# Substitutions in an antibody Fv modelled against a Bradyrhizobium XRE family regulator

The binder covered a largely helical surface of an XRE family transcriptional regulator from Bradyrhizobium canariense, where nonpolar side chains lay among charged ones. In the starting model it also reached neighbouring loops and residues near both ends of the target sequence, which may represent a single domain of the protein.

Target sequence: MMSTKKKLPANRLPNADEYQLKAALIVQLKRLMAEREVTQTEAAKLVGVKQPKISKLLQGQFKLVSVEKLLRMLAAFDQDVEIKIKPHRKRGEGGRITFIRA

Starting Fv: VH: EVQLVQSGAEVKKPGESLKISCKGSGYRFTNYAIGWVRQMPGKGLEWMGIINPADSDTRYSPSFQGQVTISADKSISTAYLQWSSLKASDTAMYYCARFNHNIDAFDFWGQGTLVTVSS VL: DIVMTQSPDSLAVSLGERATINCKSSQSLFDRDFFINLLAWYQQKPGQPPKLLIYWASYRFSGVPDRFSGSGSGTDFTLTISSLQAEDVAVYYCQQSYELPWTFGQGTKVEIK

Predicted starting complex, target first:
Amino acid sequence: MMSTKKKLPANRLPNADEYQLKAALIVQLKRLMAEREVTQTEAAKLVGVKQPKISKLLQGQFKLVSVEKLLRMLAAFDQDVEIKIKPHRKRGEGGRITFIRA
Amino acid sequence: EVQLVQSGAEVKKPGESLKISCKGSGYRFTNYAIGWVRQMPGKGLEWMGIINPADSDTRYSPSFQGQVTISADKSISTAYLQWSSLKASDTAMYYCARFNHNIDAFDFWGQGTLVTVSS
Amino acid sequence: DIVMTQSPDSLAVSLGERATINCKSSQSLFDRDFFINLLAWYQQKPGQPPKLLIYWASYRFSGVPDRFSGSGSGTDFTLTISSLQAEDVAVYYCQQSYELPWTFGQGTKVEIK
């Protein structure tokens, strides 16, 4: 895919933390596919979905995929996923959901 | 394992035609685009254009549009760069490189083809 | 077209010391779909083709030593070699893949002092 990209600001979307988490998980999938020379067809087989679904995720169309599904896809690529929960600094503000690359 | 092997150095005169090649091996050729990069003697890297071998979708830098033709023959896993009429200013090293869309970068490069155009 | 400007054009660094190369783009390279910057760093040793070091501004490509790191976002990017080795003598290029035509910086030559 050889495309020019200019993007709308994402800061006006509902559930910005969830969207950013999904994007970060897919970024890891892209990295793993590149490092391991895995095609979209091979990735689809490994994670148990049809190839067009993988293609859409990698092109930025991932609003409807669940975080659980993405975590399972990473696990299928032999990744361990650890979740760390810590108190938010200020009570009553609500916490943040973020991805931190190891 | 992934290799891009380019055709050998060329010495040509102005006005002559030339087609140089880049053969990919160790991967599925049609799964990755092939870009061409010029490096004039003592100078930096210039992106010339890129081709998707699966469907022959080809894009050129405006600086090279109409000056060269980029093509591919997927049946032999080979991309090409060609000139219909070489100029002395085409003297340069020409690299092919594989573009990996998953990481948005040129992850493997050919060894280069030196093209010398002189009277 | 996005202009990529590197600084300095050359630098000399003692073995084991830190080398820092800057790259500035004329437009933001930030991809809002994936929250990554579409910038790569390449190393070209004398007489050799370029080699990928860093993609997405800060991700090290497979096989690249840990002393190489990338940072920055938007329009300002940095390649750092934490402890320069003799084999790191090369010209380093940044390159944007945000929009066509893709463009390289002019290169930064790193030498042993």
């Amino acid at each position: 895919m050889m495309s020019t990209k200019k993007k709308l600001p994402a800061n006006r979307l509902p559930n910005a933390d969830e969207y950013q988490l999904k994007a970060a998980l897919i970024v890891q999938l892209k990295r793993l596919m590149a490092e391991r020379e895995v095609t979209q067809t091979e990735a689809a087989k490994l994670v148990g979905v049809k190839q067009p679904k993988i293609s859409k995720l990698l092109q930025g169309q991932f609003k409807l995929v669940s975080v659980e599904k993405l975590l399972r896809m990473l696990a299928a690529f032999d990744q361990d996923v650890e979740i760390k929960i810590k108190p938010h600094r200020k009570r009553g503000e609500g916490g943040r959901i973020t991805f931190i690359r190891a | 394992e992934v290799q891009l092997v380019q055709s050998g150095a060329e010495v040509k005169k102005p006005g002559e035609s030339l087609k140089i090649s880049c053969k990919g091996s160790g991967y599925r050729f049609t799964n990755y685009a092939i870009g061409w990069v010029r490096q004039m003697p003592g100078k930096g890297l210039e992106w010339m254009g890129i081709i998707n071998p699966a469907d022959s979708d080809t894009r050129y830098s405006p600086s090279f549009q109409g000056q060269v033709t980029i093509s591919a023959d997927k049946s032999i896993s080979t991309a090409y760069l060609q000139w219909s009429s070489l100029k002395a200013s085409d003297t340069a090293m020409y690299y092919c490189a594989r573009f990996n869309h998953n990481i948005d970068a040129f992850d493997f490069w050919g060894q280069g083809t030196l093209v010398t155009v002189s009277s | 077209d996005i202009v990529m400007t590197q600084s300095p054009d050359s630098l000399a660094v003692s073995l084991g010391e830190r080398a820092t190369i800057n790259c500035k783009s004329s437009q933001s390279l930030f991809d809002r779909d994936f929250f990554i910057n579409l910038l790569a760093w390449y190393q070209q040793k004398p007489g050799q083709p370029p080699k990928l070091l860093i993609y997405w501004a800060s991700y090290r490509f497979s096989g690249v030593p840990d002393r190489f790191s990338g940072s920055g976002s938007g329009t300002d990017f940095t390649l750092t070699i934490s402890s320069l080795q003799a084999e790191d003598v090369a010209v380093y290029y940044c390159q944007q893949s945000y929009e066509l035509p893709w463009t390289f910086g002019q290169g930064t030559k790193v030498e042993i002092k």

All structures and binding effects described here were predicted by computation, and none was measured in a laboratory. Binder residues carry the prefix H: (heavy chain) or L: (light chain), target residues carry none, and numbering is sequential along each chain. Each round tested a substitution on the working design, the best one found up to that point.

## Round 1: H:N102L

With H:N102L in CDR-H3, predicted binding was stronger. The asparagine had packed only against K30. Leucine kept that contact, extended to M33, A34 and L58, and formed a backbone hydrogen bond to K30, while H:H101 lost its own. Elsewhere, L:Y59 gained a hydrogen bond to Q28. This nonpolar patch probably suited a hydrocarbon side chain better than a polar amide. The substitution entered the working design.

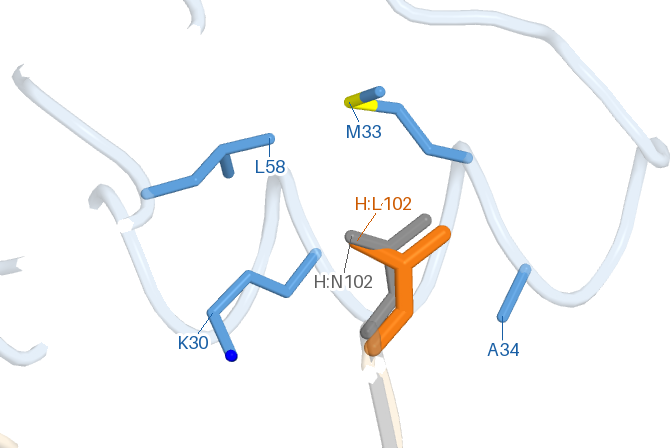
H:N102L with target K30, M33, A34 and L58; in the close-ups the old side chain is gray, the new one orange and the target's residues blue. Dashes in these pictures mark polar contacts in a single prediction; the discussion ignores those that don't recur across predictions.

## Round 2: L:F35I

The CDR-L1 substitution L:F35I ranked lower than the working design. Isoleucine lay against Y19, Q20 and A23, as phenylalanine had, and L:D33 acquired a backbone hydrogen bond to Y19. These contacts did not explain the decline. Phenylalanine was retained.

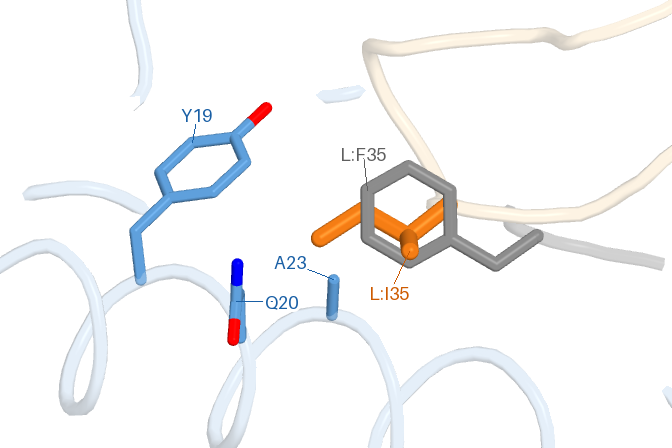
L:F35I with target Y19, Q20 and A23.

## Round 3: L:D33T

L:D33T, also in CDR-L1, outperformed the working design in silico. The aspartate had formed a salt bridge with K7 in the starting model, but by this stage it only grazed Y19, A23 and F62. Threonine made a backbone hydrogen bond to Y19. A similar bond had appeared in round 2 without a net benefit, so removing an unpaired charge beside nonpolar residues may also have mattered. Threonine was carried forward.

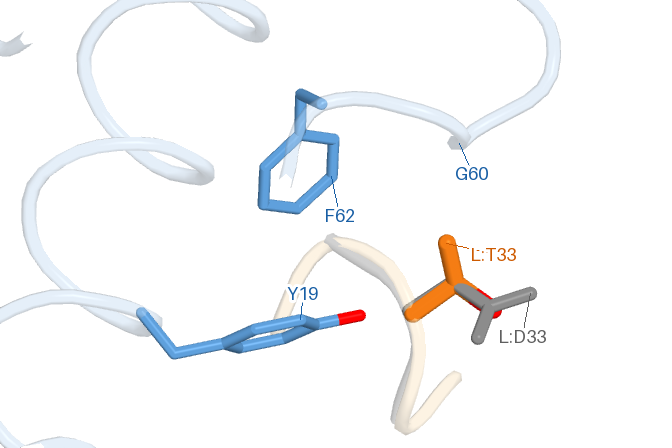
L:D33T with target Y19, G60 and F62.

## Round 4: L:Y59R

Predicted binding was far weaker after L:Y59R in CDR-L2. The tyrosine had hydrogen-bonded to Q28 and rested against R31 and R101. The variant could not be placed reliably on the target, so its contacts were unknown. Plausibly, it both lost an aromatic ring suited to lying against arginines and brought a positive charge close to them. It was discarded.

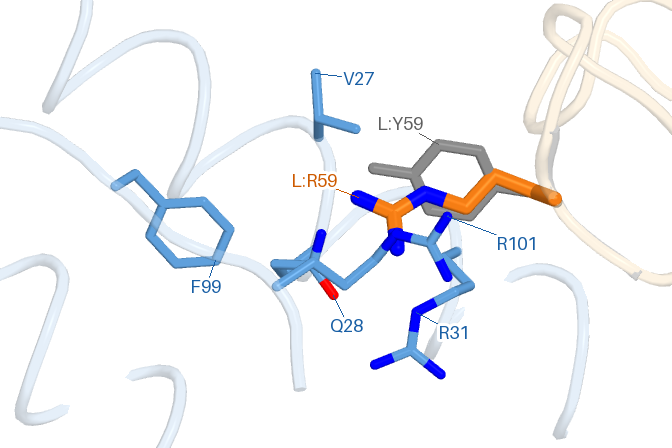
L:Y59R, laid onto the earlier design's pose, with target V27, Q28, R31, F99 and R101.

## Round 5: L:Y59N

L:Y59N ranked far lower than the working design. The short amide hardly reached R31 and R101 and did not reproduce the tyrosine's bond to Q28. The adjacent L:S58 also lost its hydrogen bond to R101. Because a neutral replacement had fared badly too, charge repulsion could not account for both results, and loss of the tyrosine's ring and reach was the likelier common cause. L:Y59 stayed.

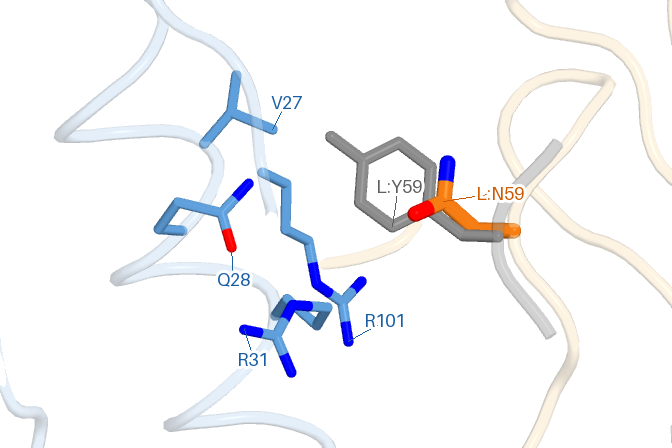
L:Y59N with target V27, Q28, R31 and R101.

## Round 6: L:F35I

When L:F35I was tested on the design containing L:T33, predicted binding was essentially unchanged. Isoleucine again preserved the packing with Y19, Q20 and A23, although neighbouring L:F34 lost contact with A23. The contacts gave no clear reason for the difference from round 2. The substitution was not adopted.

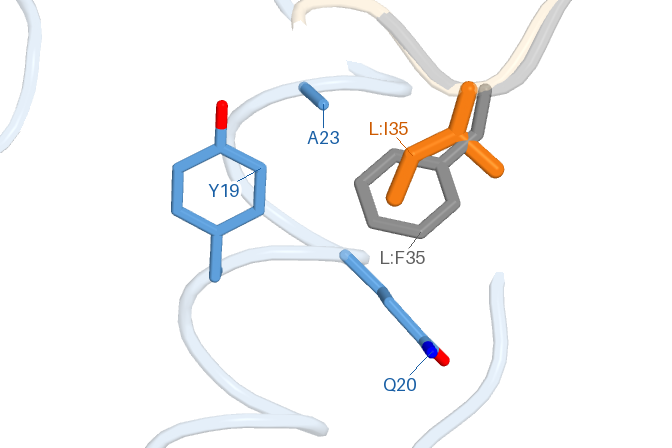
L:F35I with target Y19, Q20 and A23.

## Round 7: H:D107N

H:D107N in CDR-H3 improved predicted binding. The aspartate had placed a negative charge near the likewise negative E37, whereas asparagine made only marginal contact with it. Elsewhere, H:I103 came to pack against A34, and L:Y55 formed a hydrogen bond to E35. An amide of nearly the same size probably relieved the repulsion, which may have let the surrounding residues settle closer to the target. This variant became the working design.

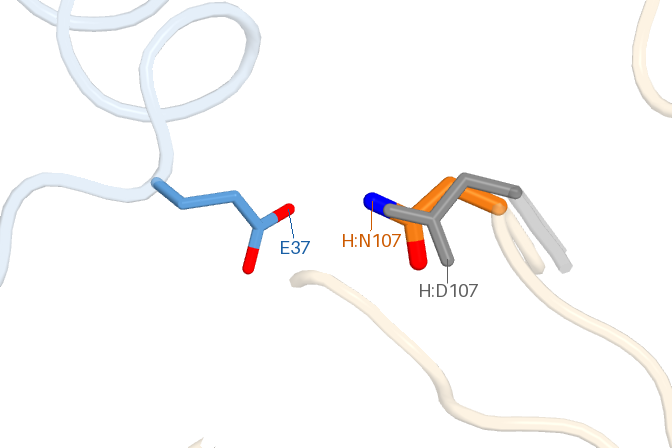
H:D107N with target E37.

## Round 8: L:F35I

On the design that now included H:N107, L:F35I ranked about level. Both phenylalanine and isoleucine contacted Y19 and Q20, while L:F34 exchanged its contact with A23 for one with Q59. In this background the site appeared to accept a branched aliphatic side chain as readily as a ring. The working design kept phenylalanine.

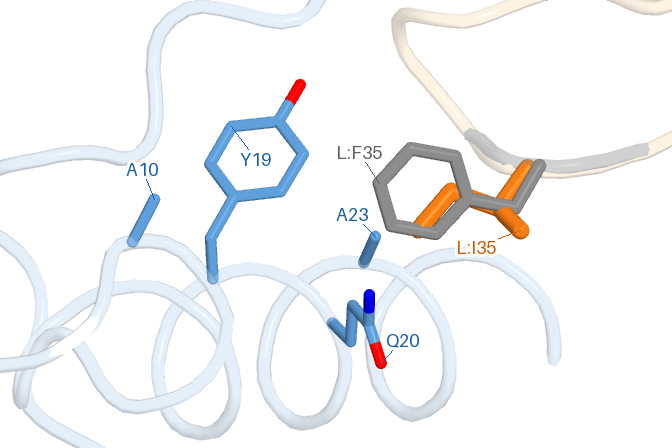
L:F35I with target A10, Y19, Q20 and A23.

## Round 9: H:D55N

Predicted binding showed no clear change with H:D55N in CDR-H2. Neither side chain contacted the target consistently, and the only difference noted was that L:Y55, on the other chain, packed against E35. The same chemical exchange had helped in round 7, which suggested that its value depended on having a like charge nearby. Aspartate was left in place.

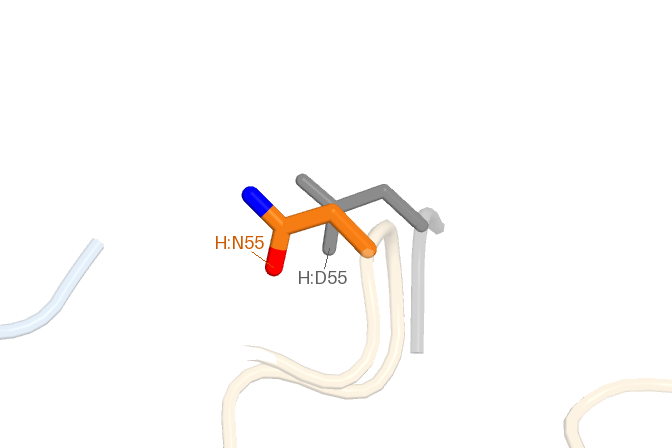
H:D55N, with no target residue close enough to be drawn.

## Round 10: L:Y55W

The framework substitution L:Y55W underperformed in silico. Tyrosine had hydrogen-bonded to E35, whereas tryptophan packed against R31 and E35 without that bond. In CDR-H3, H:L102 lost its packing with K30 and H:I103 its packing with A34. The tyrosine hydroxyl was probably the better partner for the carboxylate, and the larger ring may have disturbed the adjoining contacts. The variant was set aside.

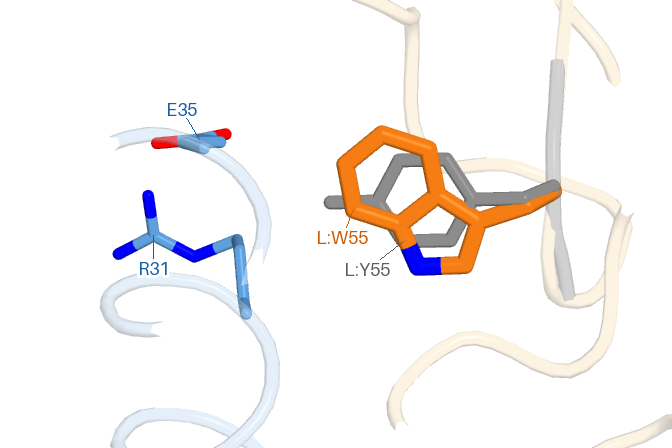
L:Y55W with target R31 and E35.

## Round 11: L:R32K

L:R32K in CDR-L1 neither outperformed nor underperformed the working design in silico. The arginine had packed against P9 at the start but now only brushed Y19, as did lysine. Exchanging one long, positive side chain for another at the rim of the interface apparently mattered little. Arginine remained.

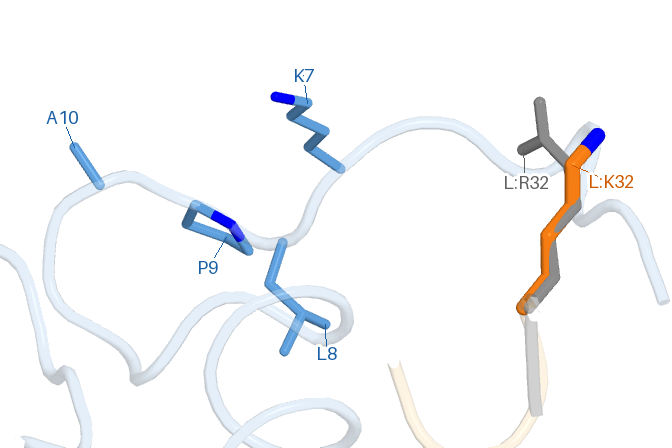
L:R32K with target K7, L8, P9 and A10.

## Round 12: L:F35Y

With L:F35Y, predicted binding stayed about the same. Tyrosine retained the contacts with Y19 and Q20 and added packing against A23, but its hydroxyl found no hydrogen-bond partner on the target. Together with the isoleucine rounds, this pointed to a fairly tolerant position where neither alternative offered an advantage. It was not carried forward.

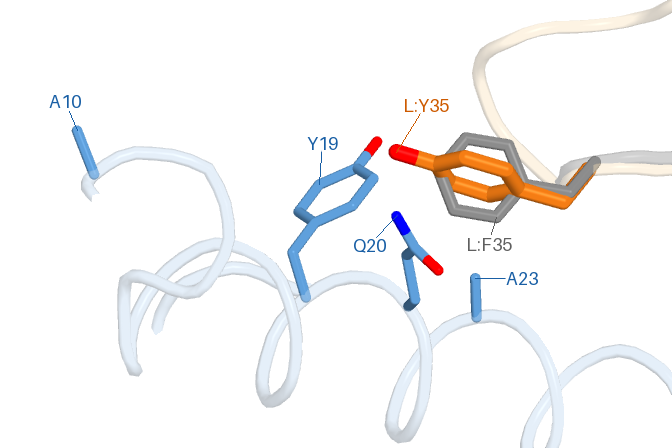
L:F35Y with target A10, Y19, Q20 and A23.

## Round 13: L:F34R

L:F34R in CDR-L1 greatly reduced predicted binding. The phenylalanine had nestled among A23, I26, V27, K30, G60 and F62. Arginine lost this packing and brought a positive charge close to K30. The binder shifted on the target, H:L102 lost its backbone hydrogen bond to K30, and L:W56 no longer packed against that lysine. This mostly hydrophobic site seemed poorly suited to a charged side chain, and the substitution was rejected.

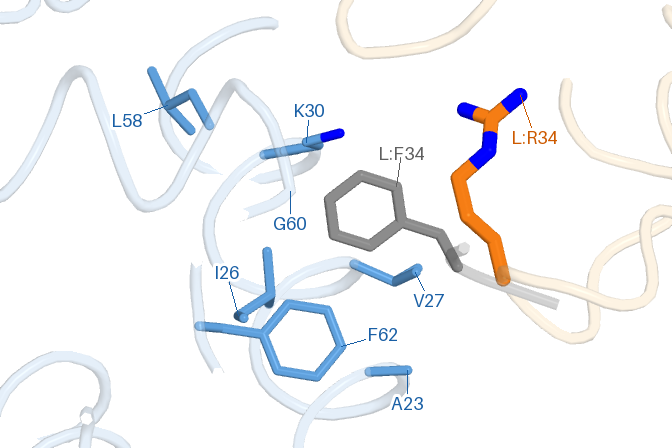
L:F34R with target A23, I26, V27, K30, L58, G60 and F62.

## Round 14: L:F34V

Predicted binding was much weaker with L:F34V. Valine made only faint contact with A23 and V27, the binder again moved, and H:L102 and L:W56 lost the same interactions with K30. New packing of L:Y55 against R31 and E35, and a hydrogen bond from L:Y59 to R101, did not compensate. Hydrophobicity alone thus seemed insufficient, and both variants suggested that the phenyl ring anchored the binder by filling this site. L:F34 was preserved.

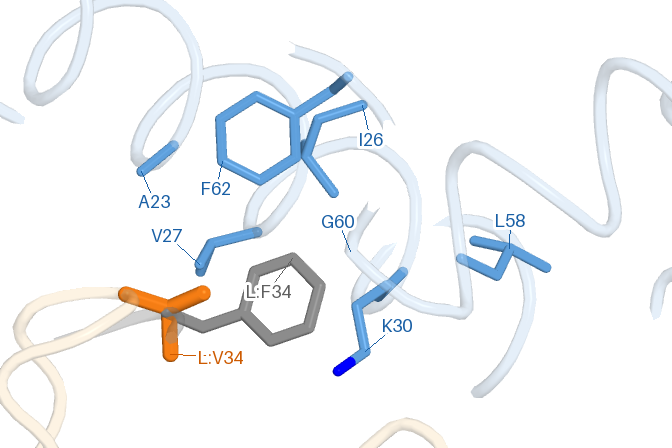
L:F34V with target A23, I26, V27, K30, L58, G60 and F62.

## Round 15: H:F108A

H:F108A, at the end of CDR-H3, ranked about the same as the working design. Phenylalanine had scarcely touched E37, and alanine had no consistent target contact. Unlike L:F34, this ring apparently contributed little to the interface, although any role in stabilizing the Fv itself remained unknown. The working design was not altered.

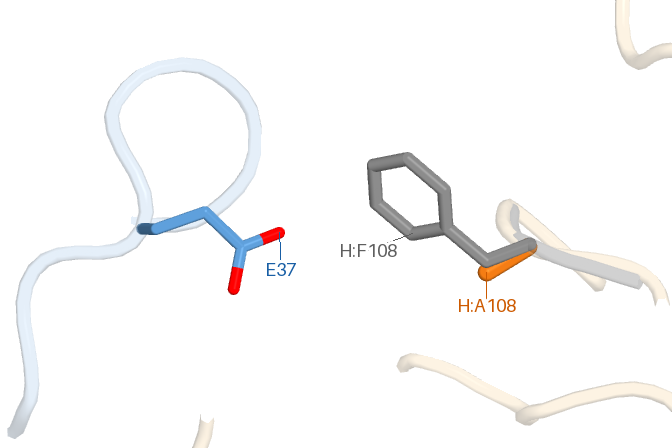
H:F108A with target E37.

## Round 16: L:S58G

L:S58G in CDR-L2 left predicted binding effectively unchanged. Serine had hydrogen-bonded to R101, and glycine did so through its backbone. The main chain could apparently satisfy this arginine without a side-chain hydroxyl. Serine was kept.

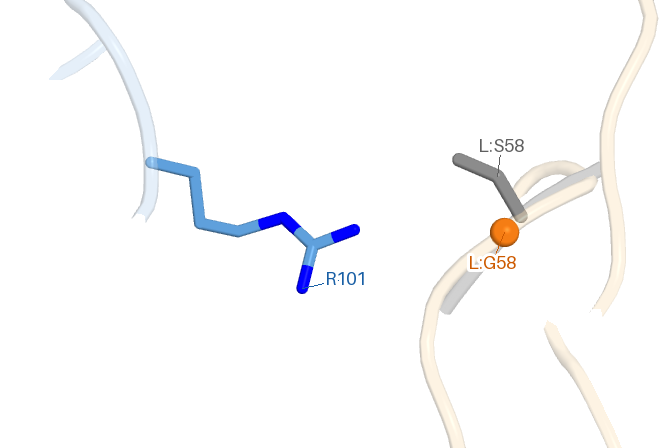
L:S58G with target R101.

## Final design

The best design combined H:N102L, L:D33T and H:D107N. It ranked far higher than the starting Fv, and its interface was predicted with confidence.

Final Fv: VH: EVQLVQSGAEVKKPGESLKISCKGSGYRFTNYAIGWVRQMPGKGLEWMGIINPADSDTRYSPSFQGQVTISADKSISTAYLQWSSLKASDTAMYYCARFNHLIDAFNFWGQGTLVTVSS VL: DIVMTQSPDSLAVSLGERATINCKSSQSLFDRTFFINLLAWYQQKPGQPPKLLIYWASYRFSGVPDRFSGSGSGTDFTLTISSLQAEDVAVYYCQQSYELPWTFGQGTKVEIK

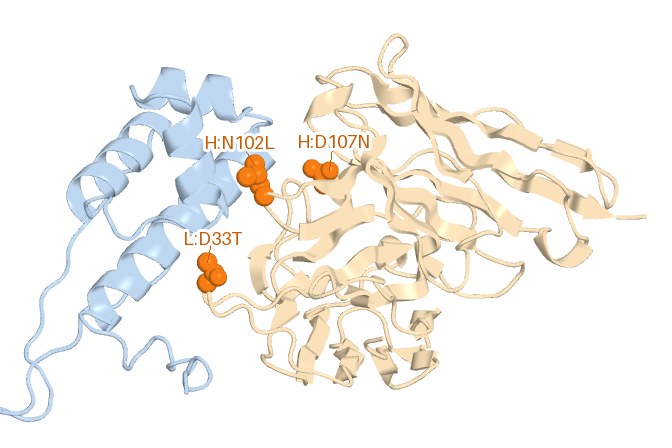
The whole final complex, with the target in pale blue, the binder in pale orange and the side chains that differ from the start as orange spheres.

## What the predictions favored on this target

The predictions favored nonpolar packing along the helix that carried A23 to A34. A large aromatic ring at L:34 filled the site around I26, V27, G60 and F62, and leucine at H:102 covered K30, M33, A34 and L58 while its backbone bonded to K30. L:I36 against V27, L:W56 against V27, K30 and R31, and H:I103 against A34 extended this surface, although they were never varied.

Around that core, the models preferred tyrosine at L:59 to lie against R31 and R101, and tyrosine at L:55 to hydrogen-bond with E35. Near E37 they favored neutral asparagine over aspartate at H:107, alongside the untested salt bridge from H:R98. Threonine was preferred to aspartate at L:33, although its bond to Y19 was not among the main contacts of the final model. L:R32, L:S58, H:D55 and H:F108 tolerated the replacements tried, and L:F35 mostly did.

The predictions argued against trading the rings of L:F34 or L:Y59 for smaller or positively charged side chains, against enlarging L:Y55 to tryptophan, and against leaving an acidic residue facing E37.